# A nanobody against an Actinomycetes thioesterase family protein: substitutions at the interface

The target is a thioesterase family protein from Actinomycetes; the sequence used may be one domain of it.

Target sequence: MGRWRLGLFTAEHHLAYYSELREGDSFSVHARVLDRSDKAVHMMTFLLDRERDRLSNTLEILLVHVDLEQRRATPLPRDIATALDGFLAMSAALGWDAPTCGAMRIRR

Starting nanobody, numbered straight along the chain rather than by an antibody scheme: EVQLVESGGGLVQPGGSLRLSCAASGGTSSTYIMGWFRQAPGKEREFVAAIVMKTGSAAYADSVKGRFTISADNSKNTAYLQMNSLKPEDTAVYYCAKYRNGRYRDWGQGTLVTVSS

The predicted pose of the binder on its target:
């Protein structure tokens, strides 16, 4: 995977803060893959405050797969696309809506 | 303006089988996920299964794993739920829903499955 002459470029991101973390607090980070196209991935990470059992922030991000030599969007490798679809199914199986900003989506 | 129509529900004896269909109209050829949920009387709606329509990647609730199989026919924009070895606790209204961009936005009206001796 890391031997490819390809890159993932951040096209968009949105960070939402819900509550503060304090120095020394325990936390965890969780990720969901929300959508993908042939060339792009939409995902969200969640930072959870383990001291207070609440969401601290989310990072919603849109990544584009790029051929670094041609500097153009290019299809995801088949094995990566297959893995992303597994994560998509797992994300859907959570059964609750991700708190997306509403302005970010995979372009078709 | 996506419409989802479930069909295939009915009355079946324990141990029996049913196949549910969820036909989508107004959908696109883009990658998306179809999910099945169920709601028994007096209970909250719960996840049953989901499938990535284009590639067939699927996930299941633990309570149905090994008994239910979700599949898709992209040429008909239809997802199927094959339910085998049915139990009385599978009795519920079954809903299909379209999942996209991290959310279940479009829902069908439901089809009743009753598993009873």
């Amino acid at each position: 995977m890391g031997r490819w002459r390809l890159g993932l470029f951040t096209a968009e991101h949105h960070l939402a803060y819900y509550s503060e973390l304090r120095e020394g607090d325990s936390f965890s980070v969780h990720a969901r893959v929300l959508d993908r196209s042939d060339k792009a991935v939409h995902m969200m990470t969640f930072l959870l405050d383990r001291e207070r059992d609440r969401l601290s922030n989310t990072l919603e991000i849109l990544l584009v797969h790029v051929d670094l030599e041609q500097r153009r969007a290019t299809p995801l490798p088949r094995d990566i696309a297959t893995a992303l679809d597994g994560f998509l199914a797992m994300s859907a199986a959570l059964g609750w809506d991700a708190p997306t900003c509403g302005a970010m989506r995979i372009r078709r | 303006e996506v419409q989802l129509v479930e069909s295939g529900g009915g009355l079946v004896q324990p141990g029996g089988s049913l196949r549910l269909s969820c036909a989508a109209s107004g959908g696109t050829s883009s990658t998306y996920i179809m999910g099945w949920f169920r709601q028994a009387p007096g209970k909250e709606r719960e996840f049953v299964a989901a499938i990535v329509m284009k590639t067939g990647s699927a996930a299941y609730a633990d309570s149905v794993k090994g008994r239910f199989t979700i599949s898709a026919d992209n040429s008909k924009n239809t997802a199927y739920l094959q339910m085998n070895s049915l139990k009385p606790e599978d009795t519920a209204v079954y809903y299909c829903a379209k999942y996209r961009n991290g959310r279940y936005r479009d829902w069908g009206q439901g089809t009743l499955v009753t598993v009873s001796s």

Every structure and every outcome on this page is computed, not measured: better and worse refer to predicted interface quality, and real binding is unknown.

1. The first mutant carries R100G, in CDR3 of the starting nanobody, and its predicted affinity is essentially unchanged. Arg100 of the binder sits close to the target's Arg108, two positive charges side by side with no compensating partner. Gly100 has no side chain and makes no lasting contact with the target. The small effect probably reflects how little Arg100 contributes in this setting. The starting nanobody stays the working design.

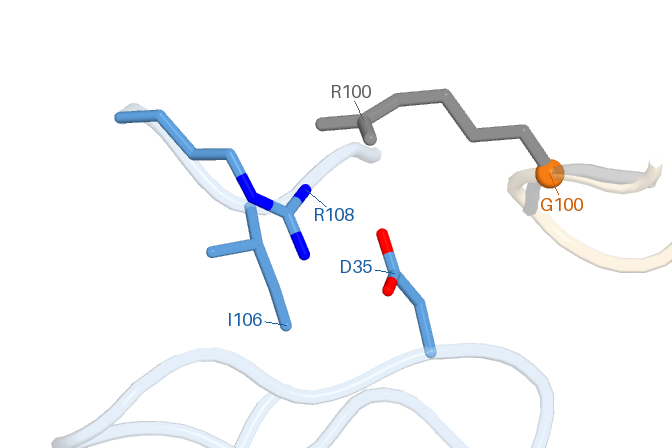
Close-up of R100G near the target's Asp35, Ile106 and Arg108, with the old side chain in gray, the new one in orange and target residues in blue. Dashes in these pictures mark polar contacts in a single prediction; the text counts only contacts that most of the models share.

2. Y99R/N101G/R103V changes three CDR3 residues together, and the mutant comes out level with the working design in the prediction. Tyr99 of the binder hydrogen-bonds to the target's Arg32 and Ser91 and rests against Ala92; Arg99 keeps Ala92 and swaps those bonds for one to the backbone of Trp96. Asn101 has only loose contacts, and Gly101 keeps most of them. Arg103 contacts Asp97 and hydrogen-bonds to Ala98 and Thr100, whereas Val103 retains only the Asp97 contact. The binder's Phe47 also gains contact with Ala92. Gains and losses may offset one another, but the three effects cannot be separated. The working design is unchanged.

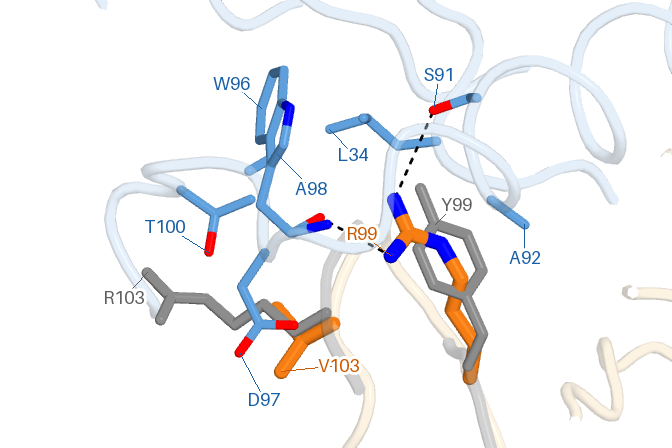
Close-up of Y99R and R103V, with the target's Leu34, Ser91, Ala92, Trp96, Asp97, Ala98 and Thr100.

3. With N101V/G102Y/Y104F, again all in CDR3, predicted affinity decreases sharply. In the working design, Gly102 pairs backbone to backbone with the target's Leu34 and Ala98. Tyr104 lies against Ala92, its side chain hydrogen-bonds to that residue's backbone, and its own backbone bonds to Asp97. Asn101 is only loosely engaged. For the mutant, the model does not settle on a reliable placement, so none of the three new residues can be assigned contacts. Nor can the blame be divided among them. The mutant is dropped.

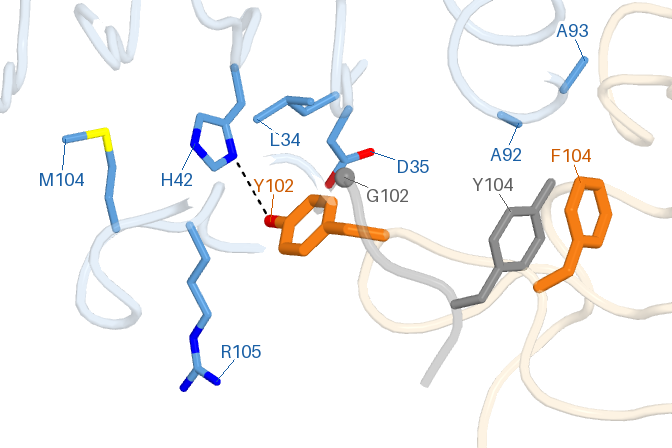
Close-up of G102Y and Y104F, with the target's Leu34, Asp35, His42, Ala92, Ala93, Met104 and Arg105.

4. Y99F removes a single hydroxyl group from CDR3, and the mutant comes out ahead in the prediction. Tyr99 has hydrogen bonds to the target's Arg32 and Ser91; Phe99 loses both and keeps its contact with Ala92. A plausible reading is that a purely nonpolar ring suits this spot better than a polar one, even at the price of two hydrogen bonds. Phe99 is carried forward in the new working design.

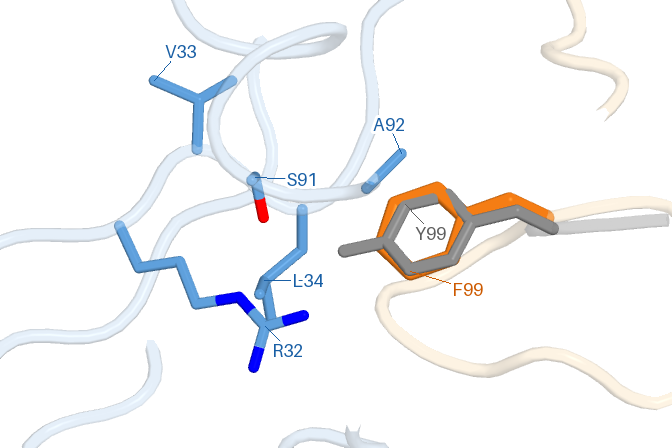
Close-up of Y99F, with the target's Arg32, Val33, Leu34, Ser91 and Ala92.

5. S57N, in CDR2, makes no real difference to predicted affinity. Ser57 of the binder touches the target's Asp85, and the larger Asn57 does the same without adding a hydrogen bond. Both side chains are small to medium, polar and uncharged, which likely explains why the exchange is tolerated. Ser57 stays in the working design.

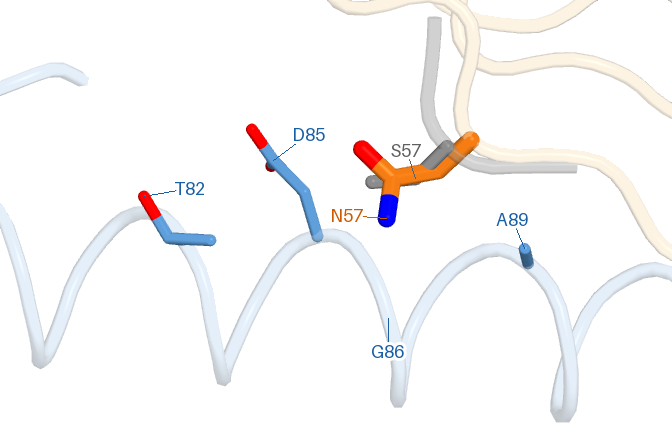
Close-up of S57N, with the target's Thr82, Asp85, Gly86 and Ala89.

6. T55S/F99P/Y104F combines one CDR2 substitution with two in CDR3, and it is computed to be strongly unfavorable. Before the change, Thr55 hydrogen-bonds to the target's Asp85, Phe99 rests on Ala92, and Tyr104 holds Ala92 and Asp97. Afterwards the predicted complex is too uncertain to assign contacts to any of the three replacements. Proline restricts the backbone and lacks an aromatic ring, so it is a reasonable suspect, but this mutant alone cannot show which substitution does the damage. The working design remains the one with Phe99.

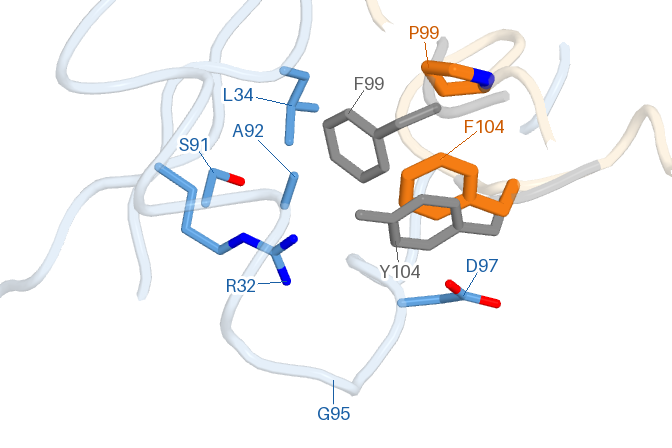
Close-up of Y104F and F99P, with the target's Arg32, Leu34, Ser91, Ala92, Gly95 and Asp97.

7. I33T, in CDR1, is computed to be favorable. Ile33 packs against the target's Leu88 and Ala92, while the smaller Thr33 only grazes them. Its neighbors take up the surface: Val52 of the binder now reaches Leu88 and Ala89, and Phe99 reaches Leu88. The likely benefit is room, with a less bulky residue 33 letting two other nonpolar side chains settle on the helix. Thr33 joins Phe99 in the working design.

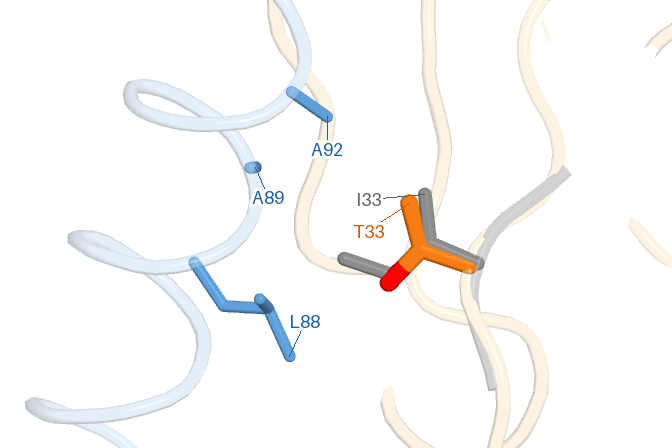
Close-up of I33T, with the target's Leu88, Ala89 and Ala92.

8. T55S on its own leaves predicted affinity about where it was. Ser55 keeps both the hydrogen bond to the target's Asp85 and the contact with it. The two residues share a hydroxyl group, and the methyl group that serine lacks appears to matter little. The substitution is not adopted.

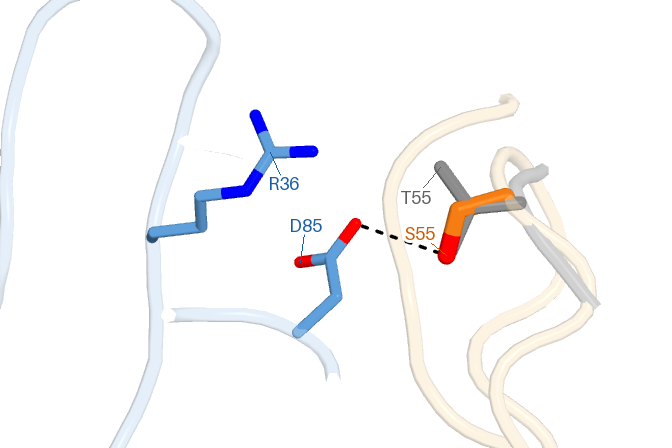
Close-up of T55S, with the target's Arg36 and Asp85.

9. R100S, in CDR3, comes out even with the working design in the prediction. Arg100 now forms a salt bridge with the target's Asp35 while still lying near the like-charged Arg108. Ser100 gives up both interactions and has only loose contact with Leu34 and Asp35. Nearby, the binder's Asn101 gains a backbone pairing with Leu34, contact with Asp35 and a hydrogen bond to His42. These gains may make up for the lost salt bridge. Arg100 is retained.

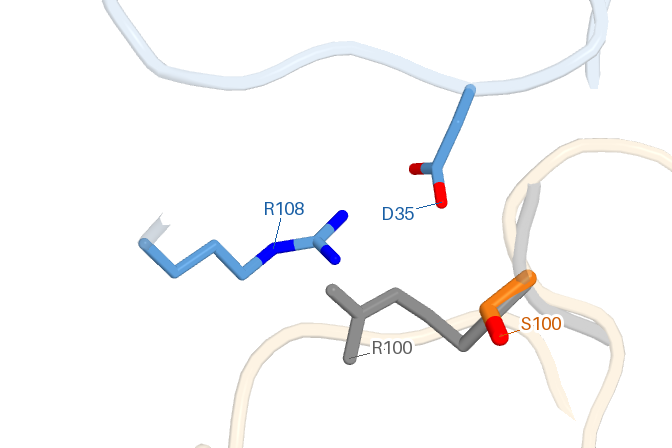
Close-up of R100S, with the target's Asp35 and Arg108.

10. Y104H, in CDR3, is far behind in the prediction. Yet His104 reproduces the listed contacts of Tyr104: it touches the target's Ala92, hydrogen-bonds to that residue's backbone, and bonds to Asp97 through its own backbone. Elsewhere, the binder loses a backbone bond from Thr31 to Arg108, the contact of Phe37 with Gly95, and a backbone bond from Asn101 to Asp35, while picking up a few others. The contacts do not account for so large a drop. Tyr104 stays.

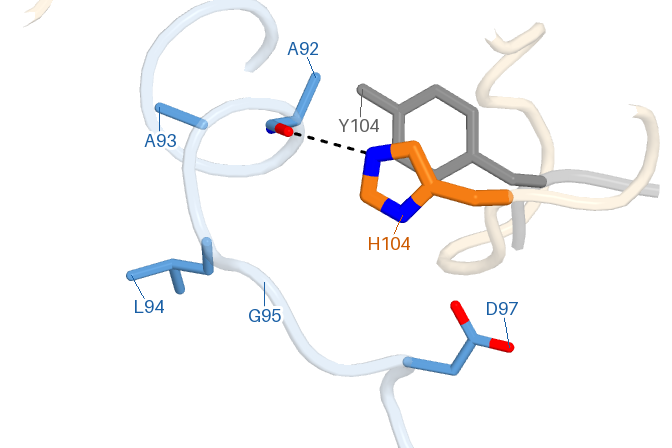
Close-up of Y104H, with the target's Ala92, Ala93, Leu94, Gly95 and Asp97.

11. For Y104R, at the same CDR3 position, predicted affinity again falls steeply. Arg104 keeps only the backbone hydrogen bond to the target's Asp97; the contact with Ala92 and the side-chain bond to its backbone are gone. Phe99 also loses Leu88, and Phe37 loses Gly95. A long charged chain is probably a poor replacement for an aromatic ring against a small nonpolar residue such as Ala92. The working design does not change.

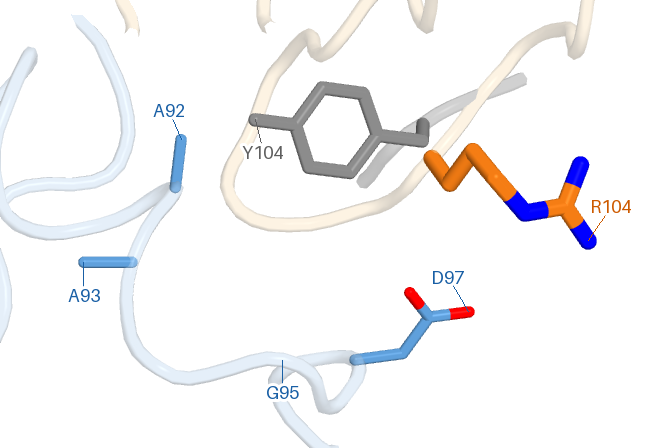
Close-up of Y104R, with the target's Ala92, Ala93, Gly95 and Asp97.

12. F99R, in CDR3, is computed to be unfavorable. Phe99 lies across the target's Leu88 and Ala92. Arg99 holds on to Ala92 and adds a hydrogen bond to the backbone of Trp96, but it loses Leu88. The new bond evidently does not compensate, perhaps because a charged side chain suits this nonpolar patch less well. Phe99 is kept.

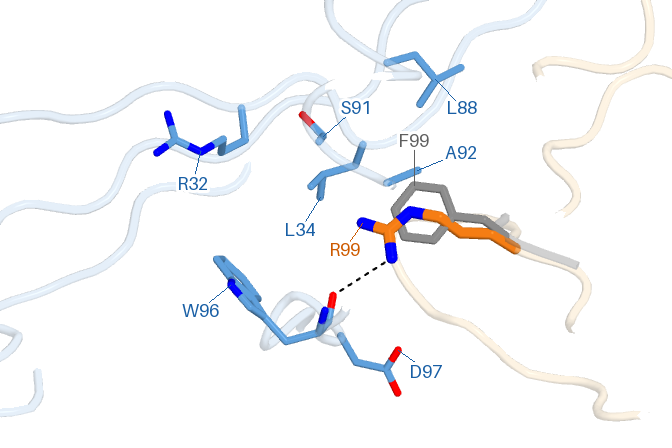
Close-up of F99R, with the target's Arg32, Leu34, Leu88, Ser91, Ala92, Trp96 and Asp97.

13. Y104S, back at the end of CDR3, yields another very large decrease in predicted affinity. Ser104 keeps the backbone bond to the target's Asp97 and adds a side-chain hydrogen bond to the same residue, but nothing of it reaches Ala92. Contacts of Phe37 with Gly95 and Val52 with Asp85 vanish as well. Serine is likely too small to replace the ring of tyrosine. The working design keeps Tyr104.

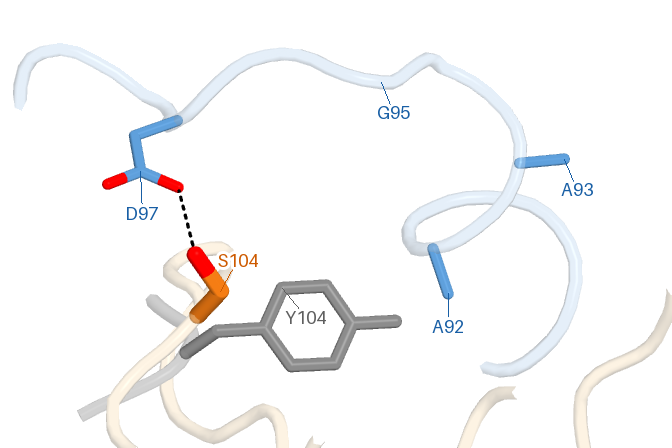
Close-up of Y104S, with the target's Ala92, Ala93, Gly95 and Asp97.

14. F99V, in CDR3, falls behind the working design in the prediction. Val99 is nonpolar like Phe99, but it loses the target's Leu88 and has only a slight contact with Ala92. Thr33 gains contact with Ala92 and Tyr104 gains a bond to the backbone of Gly95, without rescuing the result. Side-chain size, not just nonpolar character, seems to matter here. Phe99 stays.

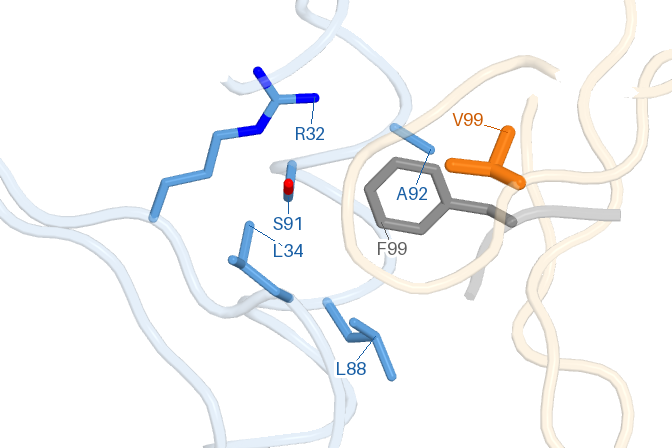
Close-up of F99V, with the target's Arg32, Leu34, Leu88, Ser91 and Ala92.

15. T31N, in CDR1, has a neutral predicted effect. Thr31 bonds to the target's Arg108 through its backbone; Asn31 loses that bond and sits loosely near Arg36 and Arg108. The lost bond therefore seems to carry little weight in this mutant. Thr31 remains.

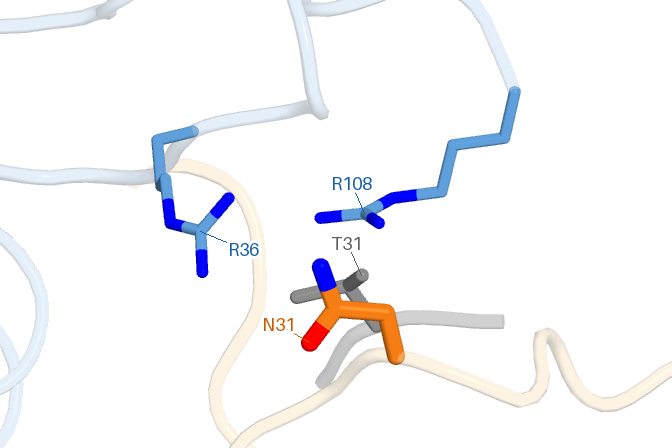
Close-up of T31N, with the target's Arg36 and Arg108.

16. N101R, in CDR3, gives a prediction close to that of the working design. Asn101 contacts the target's Arg105 and bonds to Asp35 through its backbone. Arg101 still lies against Arg105, now with like charges close together, and the bond to Asp35 is absent. Charge repulsion might be expected to hurt, but no clear penalty appears, and the contacts do not show why. Asn101 is retained.

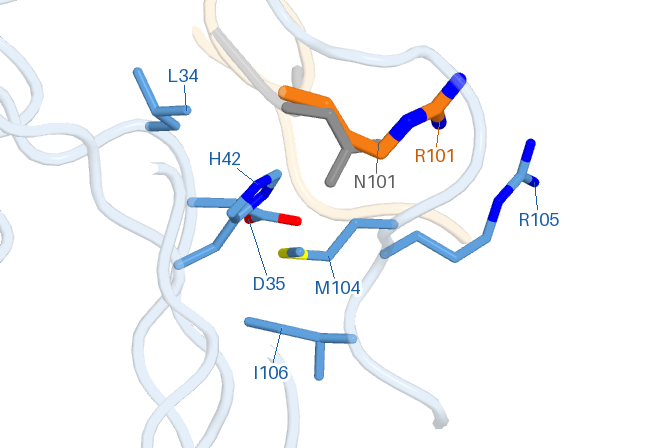
Close-up of N101R, with the target's Leu34, Asp35, His42, Met104, Arg105 and Ile106.

17. T31I/M53W/R100S spans all three CDRs, and predicted affinity increases. Neither Ile31 nor Trp53 makes a lasting contact with the target, and Ser100 gives up the salt bridge to Asp35. The visible gain is at the binder's unaltered Tyr32, which now hydrogen-bonds to the target's Arg36 and Asp85 and packs on Arg36. R100S alone is neutral in an earlier background, but T31I and M53W are never tested singly, so the improvement belongs to the combination. All three substitutions enter the working design.

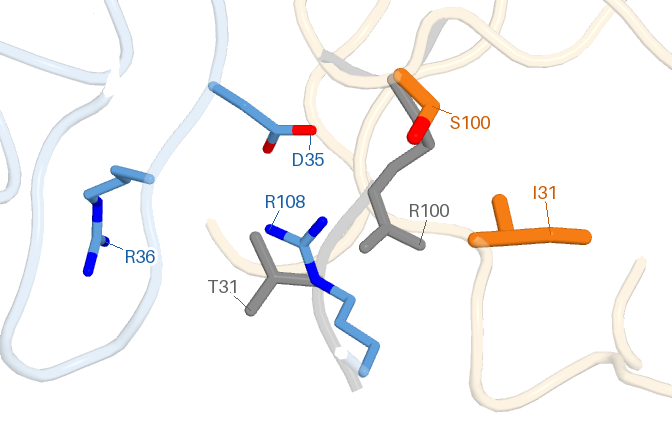
Close-up of R100S and T31I, with the target's Asp35, Arg36 and Arg108.

This last mutant is the best design overall, and its prediction is far better than that of the starting nanobody. It carries T31I/I33T/M53W/Y99F/R100S, and its interface is modelled with confidence.

Final sequence: EVQLVESGGGLVQPGGSLRLSCAASGGTSSIYTMGWFRQAPGKEREFVAAIVWKTGSAAYADSVKGRFTISADNSKNTAYLQMNSLKPEDTAVYYCAKFSNGRYRDWGQGTLVTVSS

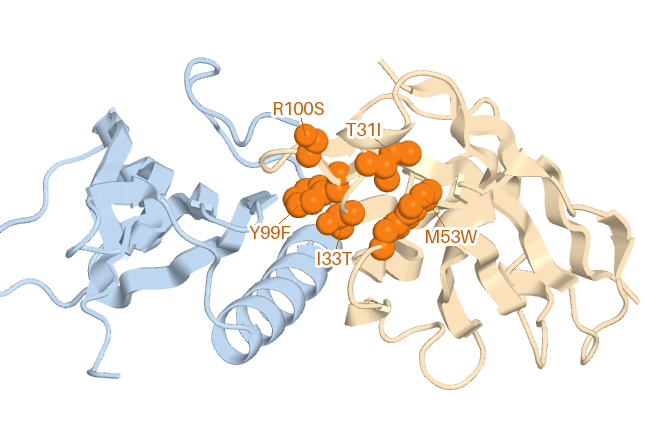
The whole final complex, with the target in pale blue, the binder in pale orange and the side chains that differ from the start as orange spheres.

## What this target wants from a binder

The predictions favor an aromatic anchor at each of two CDR3 positions. Position 104 calls for tyrosine, set against the target's Ala92 and near Asp97: histidine, arginine and serine each cost a great deal. Phenylalanine there appears only in two failed combinations, so its own effect is unknown. Position 99 prefers phenylalanine over Ala92 and Leu88. Tyrosine is less favorable, as are valine and arginine, and proline is present in one failed combination.

Around these anchors, a small residue at position 33 is preferred to isoleucine, apparently leaving space for Val52 and Phe99 on the target's helix. Near Asp85, small polar side chains work at positions 55 and 57, where serine or threonine and serine or asparagine, respectively, are nearly interchangeable.

Position 100 does not need its arginine: glycine and serine are both neutral when tested alone. Position 101 tolerates arginine, though asparagine makes the richer set of contacts in the final model. Tyr32, Lys54, Gly102 and Arg103 also engage the target there, with Lys54 and Arg103 forming salt bridges to Asp38 and Asp97. Tyr32 and Lys54 are never varied, and the other two change only within combinations, so their importance is inferred from contacts alone.

What to avoid is clearest at the anchors: replacing the ring at 99 with a charged or smaller side chain, or trading Tyr104 for another residue merely because it can keep the same hydrogen bonds. Contact counts alone are a poor guide here, since losing two hydrogen bonds helps at position 99 and keeping the listed contacts does not save histidine at 104.